# A Nanobody Against a DUF3813 Domain: Substitutions at a Helical, Glutamate-Rich Surface

The target is a DUF3813 domain-containing protein from Bacillaceae; the sequence used may be only one domain of it.

Target sequence: MGNRLFQQARNAVEQAEMQVQSATTPEQLALAQEEILKAKNNLSSAFAQSTTAEKRQLAELQNNIENLEQTLPEEMS

The site lies mostly on two helical stretches, one running from R10 to S22 and the other from N64 to E75, with A23 and T24 in a neighboring loop. It mixes negative charge (E14, E17, E74, E75), uncharged polar side chains (N11, Q15, Q21, N64, N67, Q70) and nonpolar ones (M18, V20, L68). R10 adds a positive charge at one end.

The binder is a nanobody, a single-domain antibody that recognizes its target mainly through three loops, CDR1, CDR2 and CDR3. Residues are numbered sequentially along each chain, not by an antibody scheme.

Starting nanobody: EVQLVESGGGLVQAGESLRLSCAASGSISDFNTAGWYRQPPGKQREGVAAISRYGSTNYAESVKGRFAISKANAKNTVYLQMNSLRPEDTAVYYCKVLKGRDQYWGQGTQVTVSS

Structure prediction before any mutation:
């Protein structure tokens, strides 16, 4: 159970990172920001259900998504 | 601290291929992602391709089917195979990696595609 939620959170973080890496248009950047939000939600769920062994890896994923978010411009509107 | 050095750029004719290399000073198995950006003349830098440390890849629509990103962990090197090159692929190509909360960029290598 916790392994599945951990894998979902890792996958969501990976997708957000890859979307930011590849984005070339404002629409793609907006999708990247949506993927970041999804990754944050998946991380929250994974933390709530995580084993002690998973918490360190989830904390690293949390830091990754936070750093990724800081690499994007703040929404102007 | 990671240093990235791109190589393999140059002048080629349309339809030809090039392979770019990005040599890292540290182990690339520790990178969260690695990827390639390019900056065409007079345009903003744009993402081209990315690879996760688990091997998943993603590409800009303009290069899908023509470019392939890969890595060789044992050589600490990320590659970009560029096939069927077009004049609009002309740009300075940059390697970028994410490791933890840090992002590292190479200095860039010029690719020029003539008709």
């Amino acid at each position: 159970m916790g392994n599945r939620l951990f894998q979902q959170a890792r996958n969501a973080v990976e997708q957000a990172e890859m979307q930011v890496q590849s984005a070339t248009t404002p629409e793609q950047l907006a999708l990247a920001q949506e993927e970041i939000l999804k990754a944050k939600n998946n991380l929250s769920s994974a933390f709530a259900q995580s084993t002690t062994a998973e918490k360190r890896q989830l904390a690293e994923l949390q830091n990754n998504i936070e750093n990724l978010e800081q690499t994007l411009p703040e929404e102007m509107s | 601290e990671v240093q990235l050095v791109e190589s393999g750029g140059g002048l080629v004719q349309a339809g030809e291929s090039l392979r770019l290399s990005c040599a890292a000073s540290g182990s690339i198995s520790d990178f969260n992602t690695a990827g390639w950006y390019r900056q065409p003349p007079g345009k903003q830098r744009e993402g081209v391709a990315a690879i996760s440390r688990y091997g998943s890849t993603n590409y800009a629509e303009s290069v899908k089917g023509r470019f392939a990103i890969s890595k060789a962990n044992a050589k600490n090197t990320v590659y970009l195979q560029m096939n069927s090159l077009r004049p609009e692929d002309t740009a300075v190509y940059y390697c970028k990696v994410l490791k933890g909360r840090d992002q590292y960029w190479g200095q860039g290598t010029q690719v020029t595609v003539s008709s």

Every structure and every effect on binding described here was computed by a structure prediction model that scores interfaces; none was measured. Each mutant was compared with the template, the best design up to that point. The first template had no reliably predicted placement on the target.

## G35N and S56H

This mutant combined G35N in CDR1 with S56H in CDR2. The predicted effect was negative, and the template stayed as it was. Neither the old nor the new residues had a dependable position against the target, so the contacts cannot explain the result. Both substitutions added bulk and polarity, but which of them did the harm is unknown.

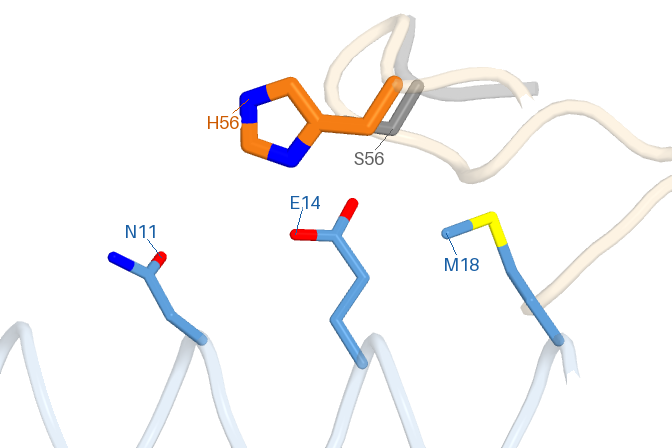
S56H near the target's N11, E14 and M18, with the old side chain in gray, the new one in orange and the target's residues in blue. Here and below, any dashes link polar atoms that lie close in one sampled model; only those that persist from model to model count as bonds in the text.

## Y54M

Y54, in the middle of CDR2, was replaced by methionine. The predicted effect was neutral, and tyrosine was kept. The substitution exchanged an aromatic ring for a flexible, nonpolar chain, yet the model placed neither residue reliably on the target. No contact can therefore be said to have been won or lost.

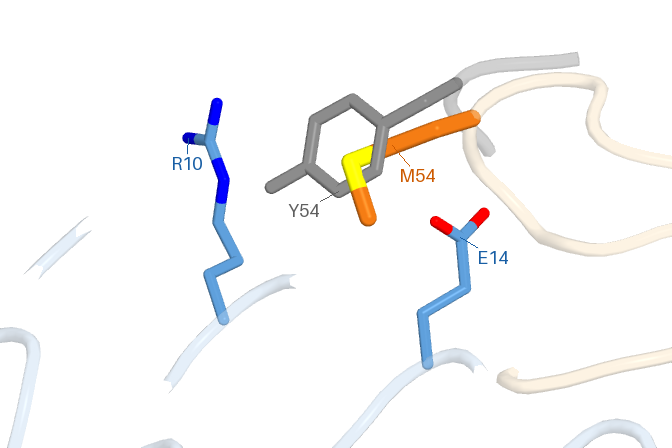
Y54M near the target's R10 and E14.

## I51M

I51M, also in CDR2, exchanged one nonpolar side chain for a longer one. No real change in binding was predicted, and the template was retained. I51 had no dependable contact, while M51 made only a faint one with the target's M18. Such a marginal touch between nonpolar groups would be expected to contribute little.

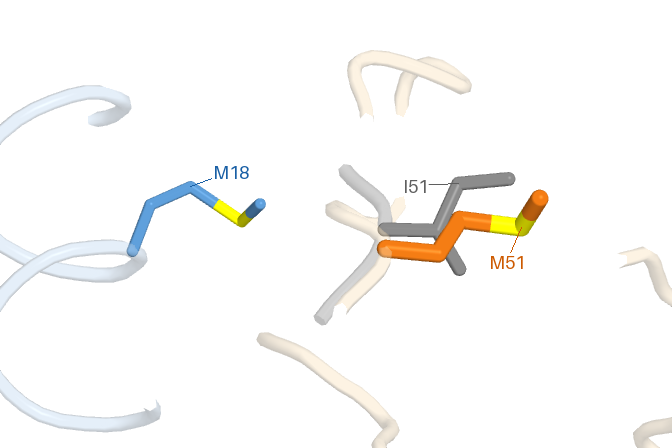
I51M near the target's M18.

## Y54R

This mutant returned to position 54, now with arginine in place of tyrosine. The predicted effect was positive, and R54 was carried into the template. Y54 had lacked a reliable placement; R54 formed a salt bridge with the target's E14 and a hydrogen bond with its N11. It also lay against the target's R10, a neighbor of like charge. Attraction to E14 probably outweighed that repulsion. As the only substitution made, Y54R accounts for the whole predicted gain.

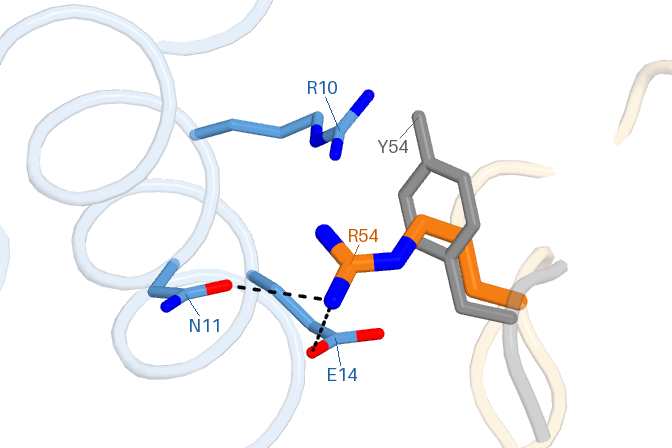
Y54R near the target's R10, N11 and E14.

## S52G and G100V

Here S52G in CDR2 was joined by G100V in CDR3. The predicted effect was negative, so the template was unchanged. In the template, S52 hydrogen-bonded to the target's E14 and rested against E14 and M18. G100 made slight contact with the target's N67, L68 and T71. With both substitutions, neither position kept a dependable contact. Glycine has no side chain with which to replace serine's hydrogen bond, a likely part of the loss, though the contribution of V100 cannot be separated.

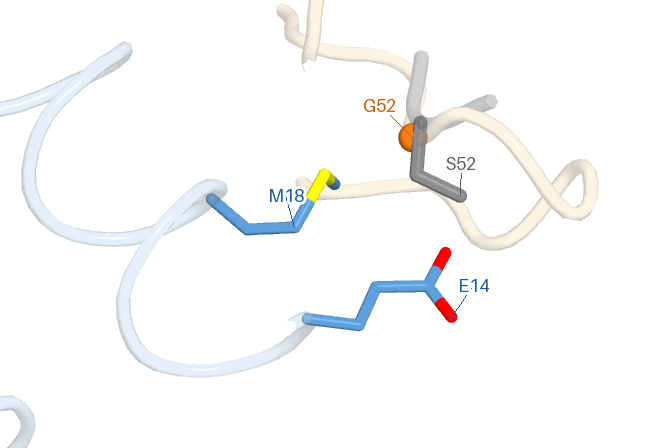
S52G near the target's E14 and M18.

## G35P, N58H and L98I

Three loops were altered at once: G35P in CDR1, N58H in CDR2 and L98I in CDR3. The predicted effect was strongly negative, and none of the three was adopted. Beforehand, N58 hydrogen-bonded to the target's S22, G35 lightly met Q21, and L98 lightly met E17, Q21, L68 and T71. The mutant had no dependable placement, so all of these contacts went together. Proline is rigid and may have disturbed CDR1, but the result cannot be assigned to any one substitution.

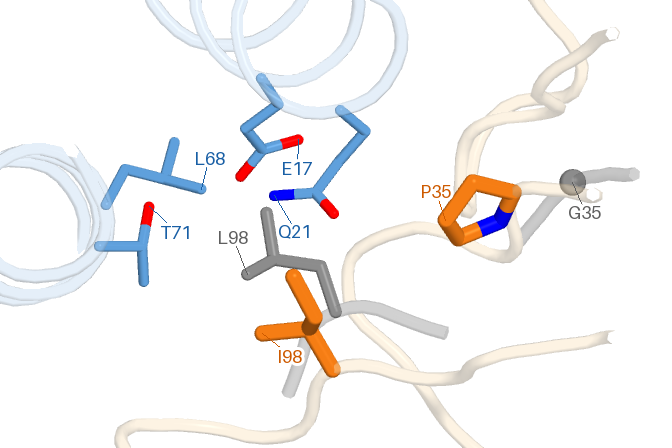
L98I and G35P near the target's E17, Q21, L68 and T71.

## K96T and G100H

Both substitutions fell in CDR3: K96T near its beginning and G100H farther along. Together they had a strongly negative predicted effect, and the template was kept. K96 had rested against the target's Q21 while its backbone hydrogen-bonded to the same residue. G100 had made only slight contact with N67, L68 and T71. None of this survived with confidence. Threonine is much shorter than lysine and uncharged, which may have weakened the anchor at Q21, but H100 could equally have been responsible.

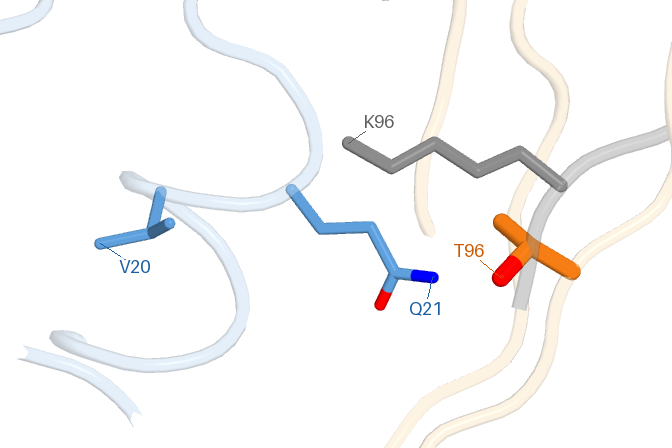
K96T near the target's V20 and Q21.

## S52H and R54W

Two CDR2 positions changed together, serine to histidine at 52 and arginine to tryptophan at 54. The predicted effect was strongly positive, and both substitutions entered the template. H52 still lay against the target's E14 and M18, but its hydrogen bond went to E17, where S52 had bonded to E14. W54 gave up the salt bridge with E14 and the hydrogen bond to N11, resting instead on R10, E14 and L61. The larger histidine may have helped by reaching E17. How much each substitution contributed was not resolved.

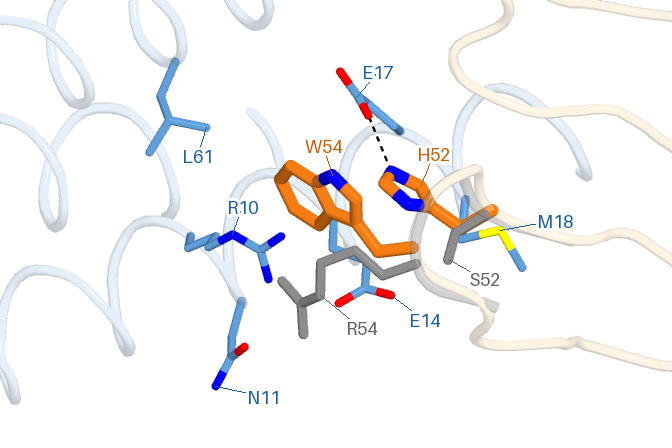
R54W and S52H near the target's R10, N11, E14, E17, M18 and L61.

## K96L and G100E

CDR3 was altered again at the same two positions, this time with leucine at 96 and glutamate at 100. The predicted effect was strongly negative, and the template remained in place. L96 kept the backbone hydrogen bond to the target's Q21 and still lay against it, but the bond from the lysine side chain to Q21's backbone was gone. E100 made slight contact with N67 and T71, no longer with L68. Elsewhere, the binder's Q103 lost its hydrogen bond to the backbone of T71. Leucine's side chain cannot hydrogen-bond, which probably explains part of the loss; E100 may explain more.

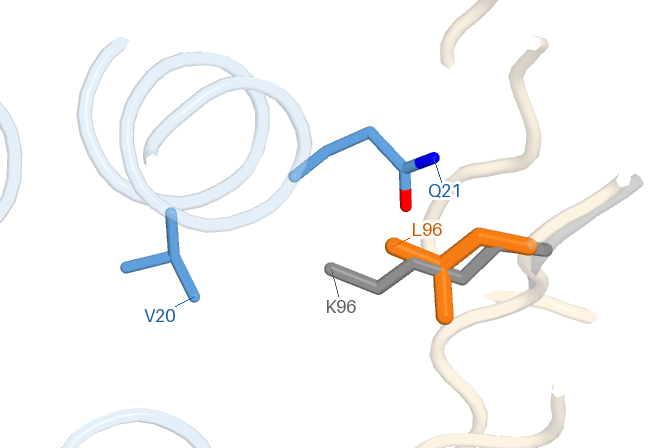
K96L near the target's V20 and Q21.

## A50L and G100L

This mutant paired A50L in CDR2 with G100L in CDR3. The predicted effect was negative, and neither leucine was kept. A50 had rested on the target's M18; L50 covered M18, Q21 and S22. L100 touched N67 and T71 only lightly, much as glycine had, though without L68. The binder's Q103 again lost its hydrogen bond to the backbone of the target's T71. The broader contact at 50 evidently did not compensate, and the contacts do not show which leucine was at fault.

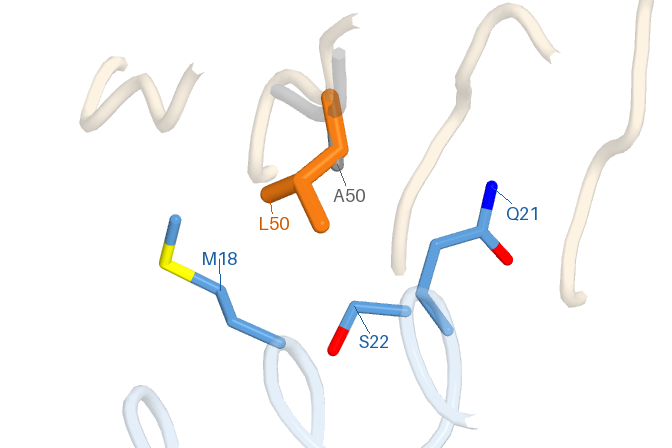
A50L near the target's M18, Q21 and S22.

## N58M and Q103G

In this mutant, N58M in CDR2 accompanied Q103G in CDR3. The predicted effect was negative, leaving the template unaltered. M58 settled on the target's M18, where N58 had only grazed M18 and S22. At 103, a hydrogen bond to T71's backbone and the contact with T71 itself both disappeared. The binder's L98 moved from T71 toward V20 and Q21, and K96 no longer rested on Q21. Glycine has no side chain to hold T71, a probable cost that the new contact at 58 did not offset.

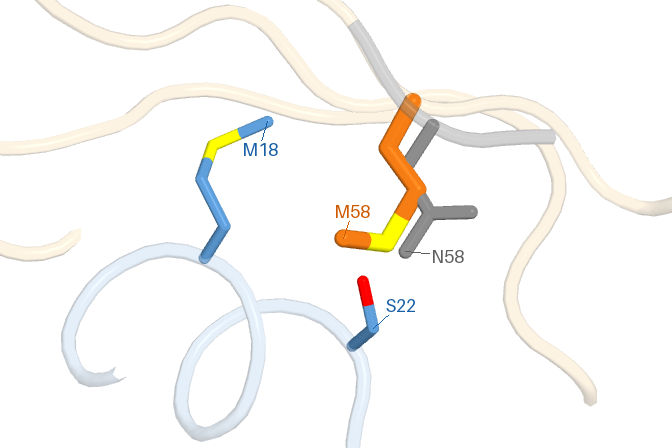
N58M near the target's M18 and S22.

## N58R, L98R and Q103L

Three positions changed together: N58R in CDR2, with L98R and Q103L in CDR3. The predicted effect was positive, and all three joined the template. R58 hydrogen-bonded to the target's Q15 and Q19 and lay along M18. R98 formed a salt bridge with E17 while resting on L68 and T71. L103 gave up glutamine's hydrogen bond to T71's backbone but covered T71, E74 and E75. The binder's K96 also gained a salt bridge with E75, although it left Q21's side, and N32 and T33 lost contacts with E17 and M18. The added positive charge probably suited the target's glutamates, but the three contributions remain unseparated.

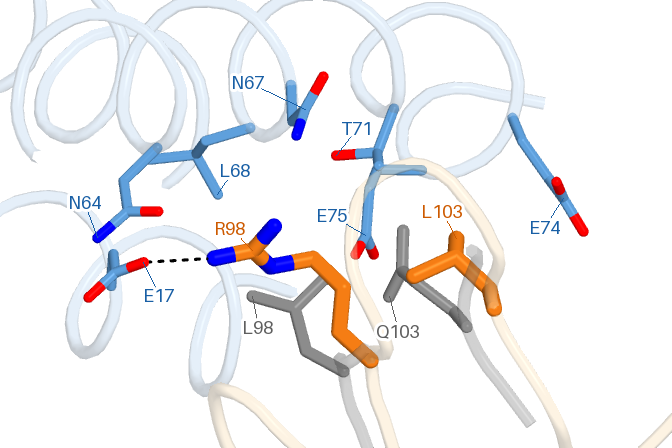
L98R and Q103L near the target's E17, N64, N67, L68, T71, E74 and E75.

## F31M

F31M replaced an aromatic residue in CDR1 with a flexible nonpolar one. The predicted effect was neutral, and phenylalanine stayed. Neither side chain had a lasting contact with the target, which fits the absence of any clear change.

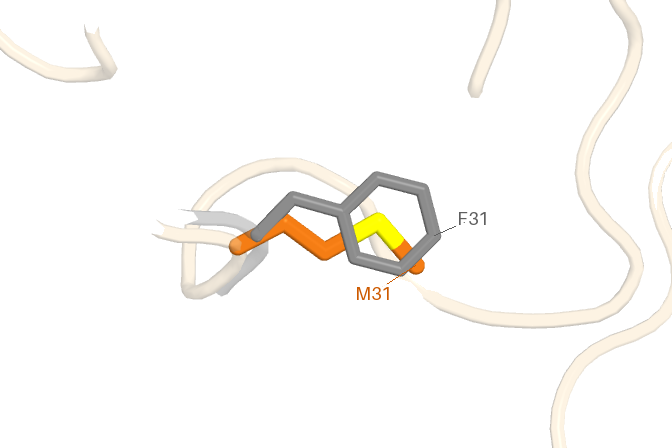
F31M, with no target residue close enough to be drawn.

## R58I and R101E

Two arginines were replaced here, R58 in CDR2 by isoleucine and R101 in CDR3 by glutamate. The predicted effect was negative, and the template kept both arginines. I58 still rested on the target's M18, and on S22 as well, but the hydrogen bonds to Q15 and Q19 were lost. E101 stayed beside N67 and Q70 without the hydrogen bonds that R101 had made to them. Isoleucine's side chain cannot hydrogen-bond, a plausible reason for part of the decline; the share due to E101 is unknown.

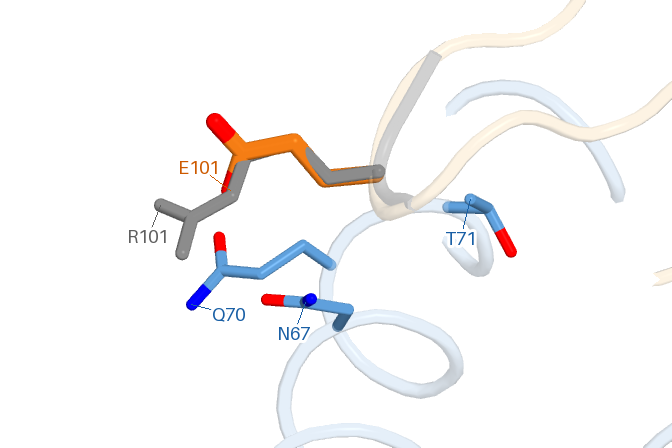
R101E near the target's N67, Q70 and T71.

## I28L and W54R

I28L in CDR1 accompanied W54R in CDR2, which put arginine back at 54. The predicted effect was positive, and both substitutions were carried forward. Neither I28 nor L28 had a lasting contact with the target. W54 had rested on R10, E14 and L61; R54 kept R10 and E14, again with a like-charged neighbor in R10, and restored the salt bridge with E14. The binder's N32 and R98 each gained a hydrogen bond to N64, while R101 lost one to Q70. The regained charge pairing probably contributed, although I28L was not tested alone.

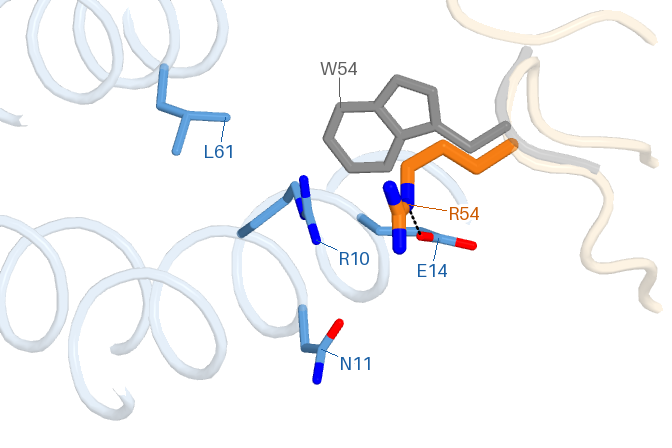
W54R near the target's R10, N11, E14 and L61.

## N32Y and L103S

This mutant joined N32Y in CDR1 to L103S in CDR3. The predicted effect was strongly negative, and the template was retained. N32 had hydrogen-bonded to the target's E17 and N64; Y32 only lay against N64. L103 had covered T71, E74 and E75, whereas S103 made slight contact with E75 alone. The binder's R98 also lost its salt bridge with E17, its hydrogen bond to N64 and its contact with L68. Serine is too small to cover what leucine had covered, a likely cost, but the damage at R98 could stem from either substitution.

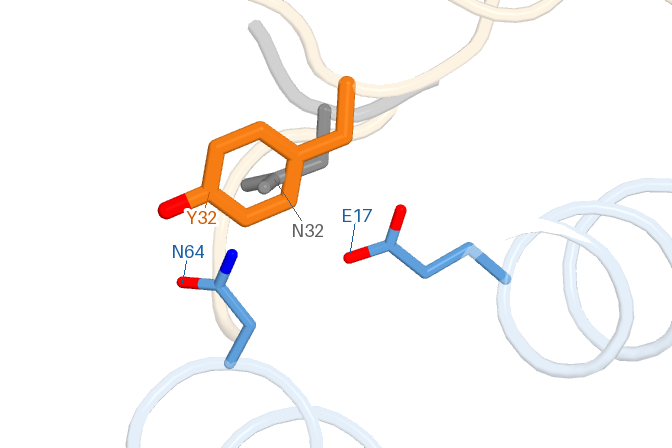
N32Y near the target's E17 and N64.

## R58H and R98T

Arginine was replaced at two positions, by histidine at 58 in CDR2 and by threonine at 98 in CDR3. The predicted effect was strongly negative, and neither replacement was adopted. H58 lost the hydrogen bonds to the target's Q15 and Q19 and merely grazed M18 and S22. T98 lost the salt bridge with E17, the hydrogen bond to N64 and the contacts with L68 and T71, keeping a slight touch on Q21. The binder's K96 also lost its salt bridge with E75. Both replacements are shorter than arginine, which may explain the lost reach, but their separate costs are unknown.

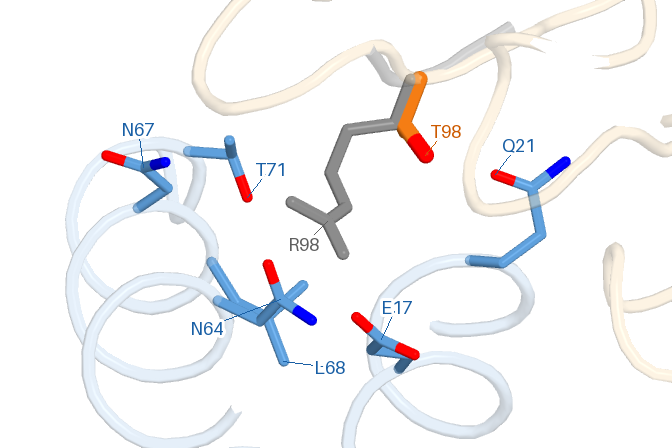
R98T near the target's E17, Q21, N64, N67, L68 and T71.

## The Final Nanobody

The overall best was the template formed by I28L and W54R, which also carried S52H, N58R, L98R and Q103L. Its predicted improvement over the starting nanobody was large, and its placement on the target was modelled with confidence.

Final nanobody: EVQLVESGGGLVQAGESLRLSCAASGSLSDFNTAGWYRQPPGKQREGVAAIHRRGSTRYAESVKGRFAISKANAKNTVYLQMNSLRPEDTAVYYCKVRKGRDLYWGQGTQVTVSS

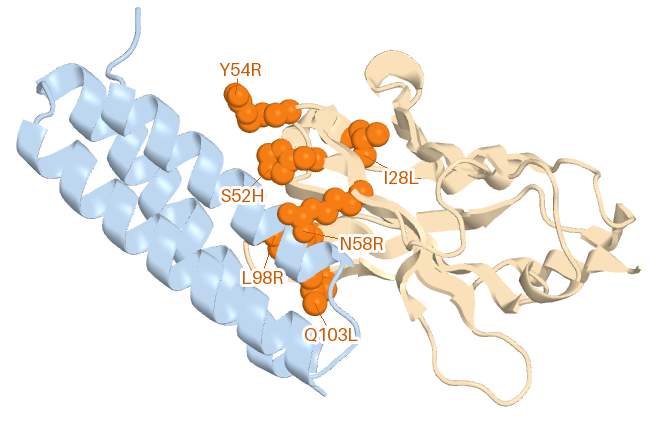
The whole complex, with the target in pale blue, the binder in pale orange and the side chains that differ from the start as orange spheres.

## What This Target Wants from a Binder

The predictions favor long, positively charged side chains facing the target's glutamates. At 54, arginine improved on tyrosine by itself, pairing with E14, while methionine made no difference. Tryptophan arrived there in a strongly positive mutant, but alongside S52H, and the later return to arginine was also positive. At 98, arginine reached E17, N64 and L68, and the mutants with isoleucine or threonine fared badly. At 58, arginine was favored for its bonds to Q15 and Q19; mutants with methionine, isoleucine or histidine were all negative.

Around this charge, the predictions favor polar residues in CDR1 and CDR2: N32 bonding to E17 and N64, and H52 bonding to E17. At 103, a nonpolar side chain with some bulk seems to suit T71, E74 and E75, since leucine came in with a gain while glycine and serine came with losses. K96 appears worth keeping for its links to Q21 and E75.

The predictions advise against enlarging G100, as all four replacements accompanied losses, and they give no support for larger residues at G35 or A50. They also count against glutamate at 101. Except at 54, these lessons rest on substitutions tested in combination, so they are best treated as leads for single-substitution tests.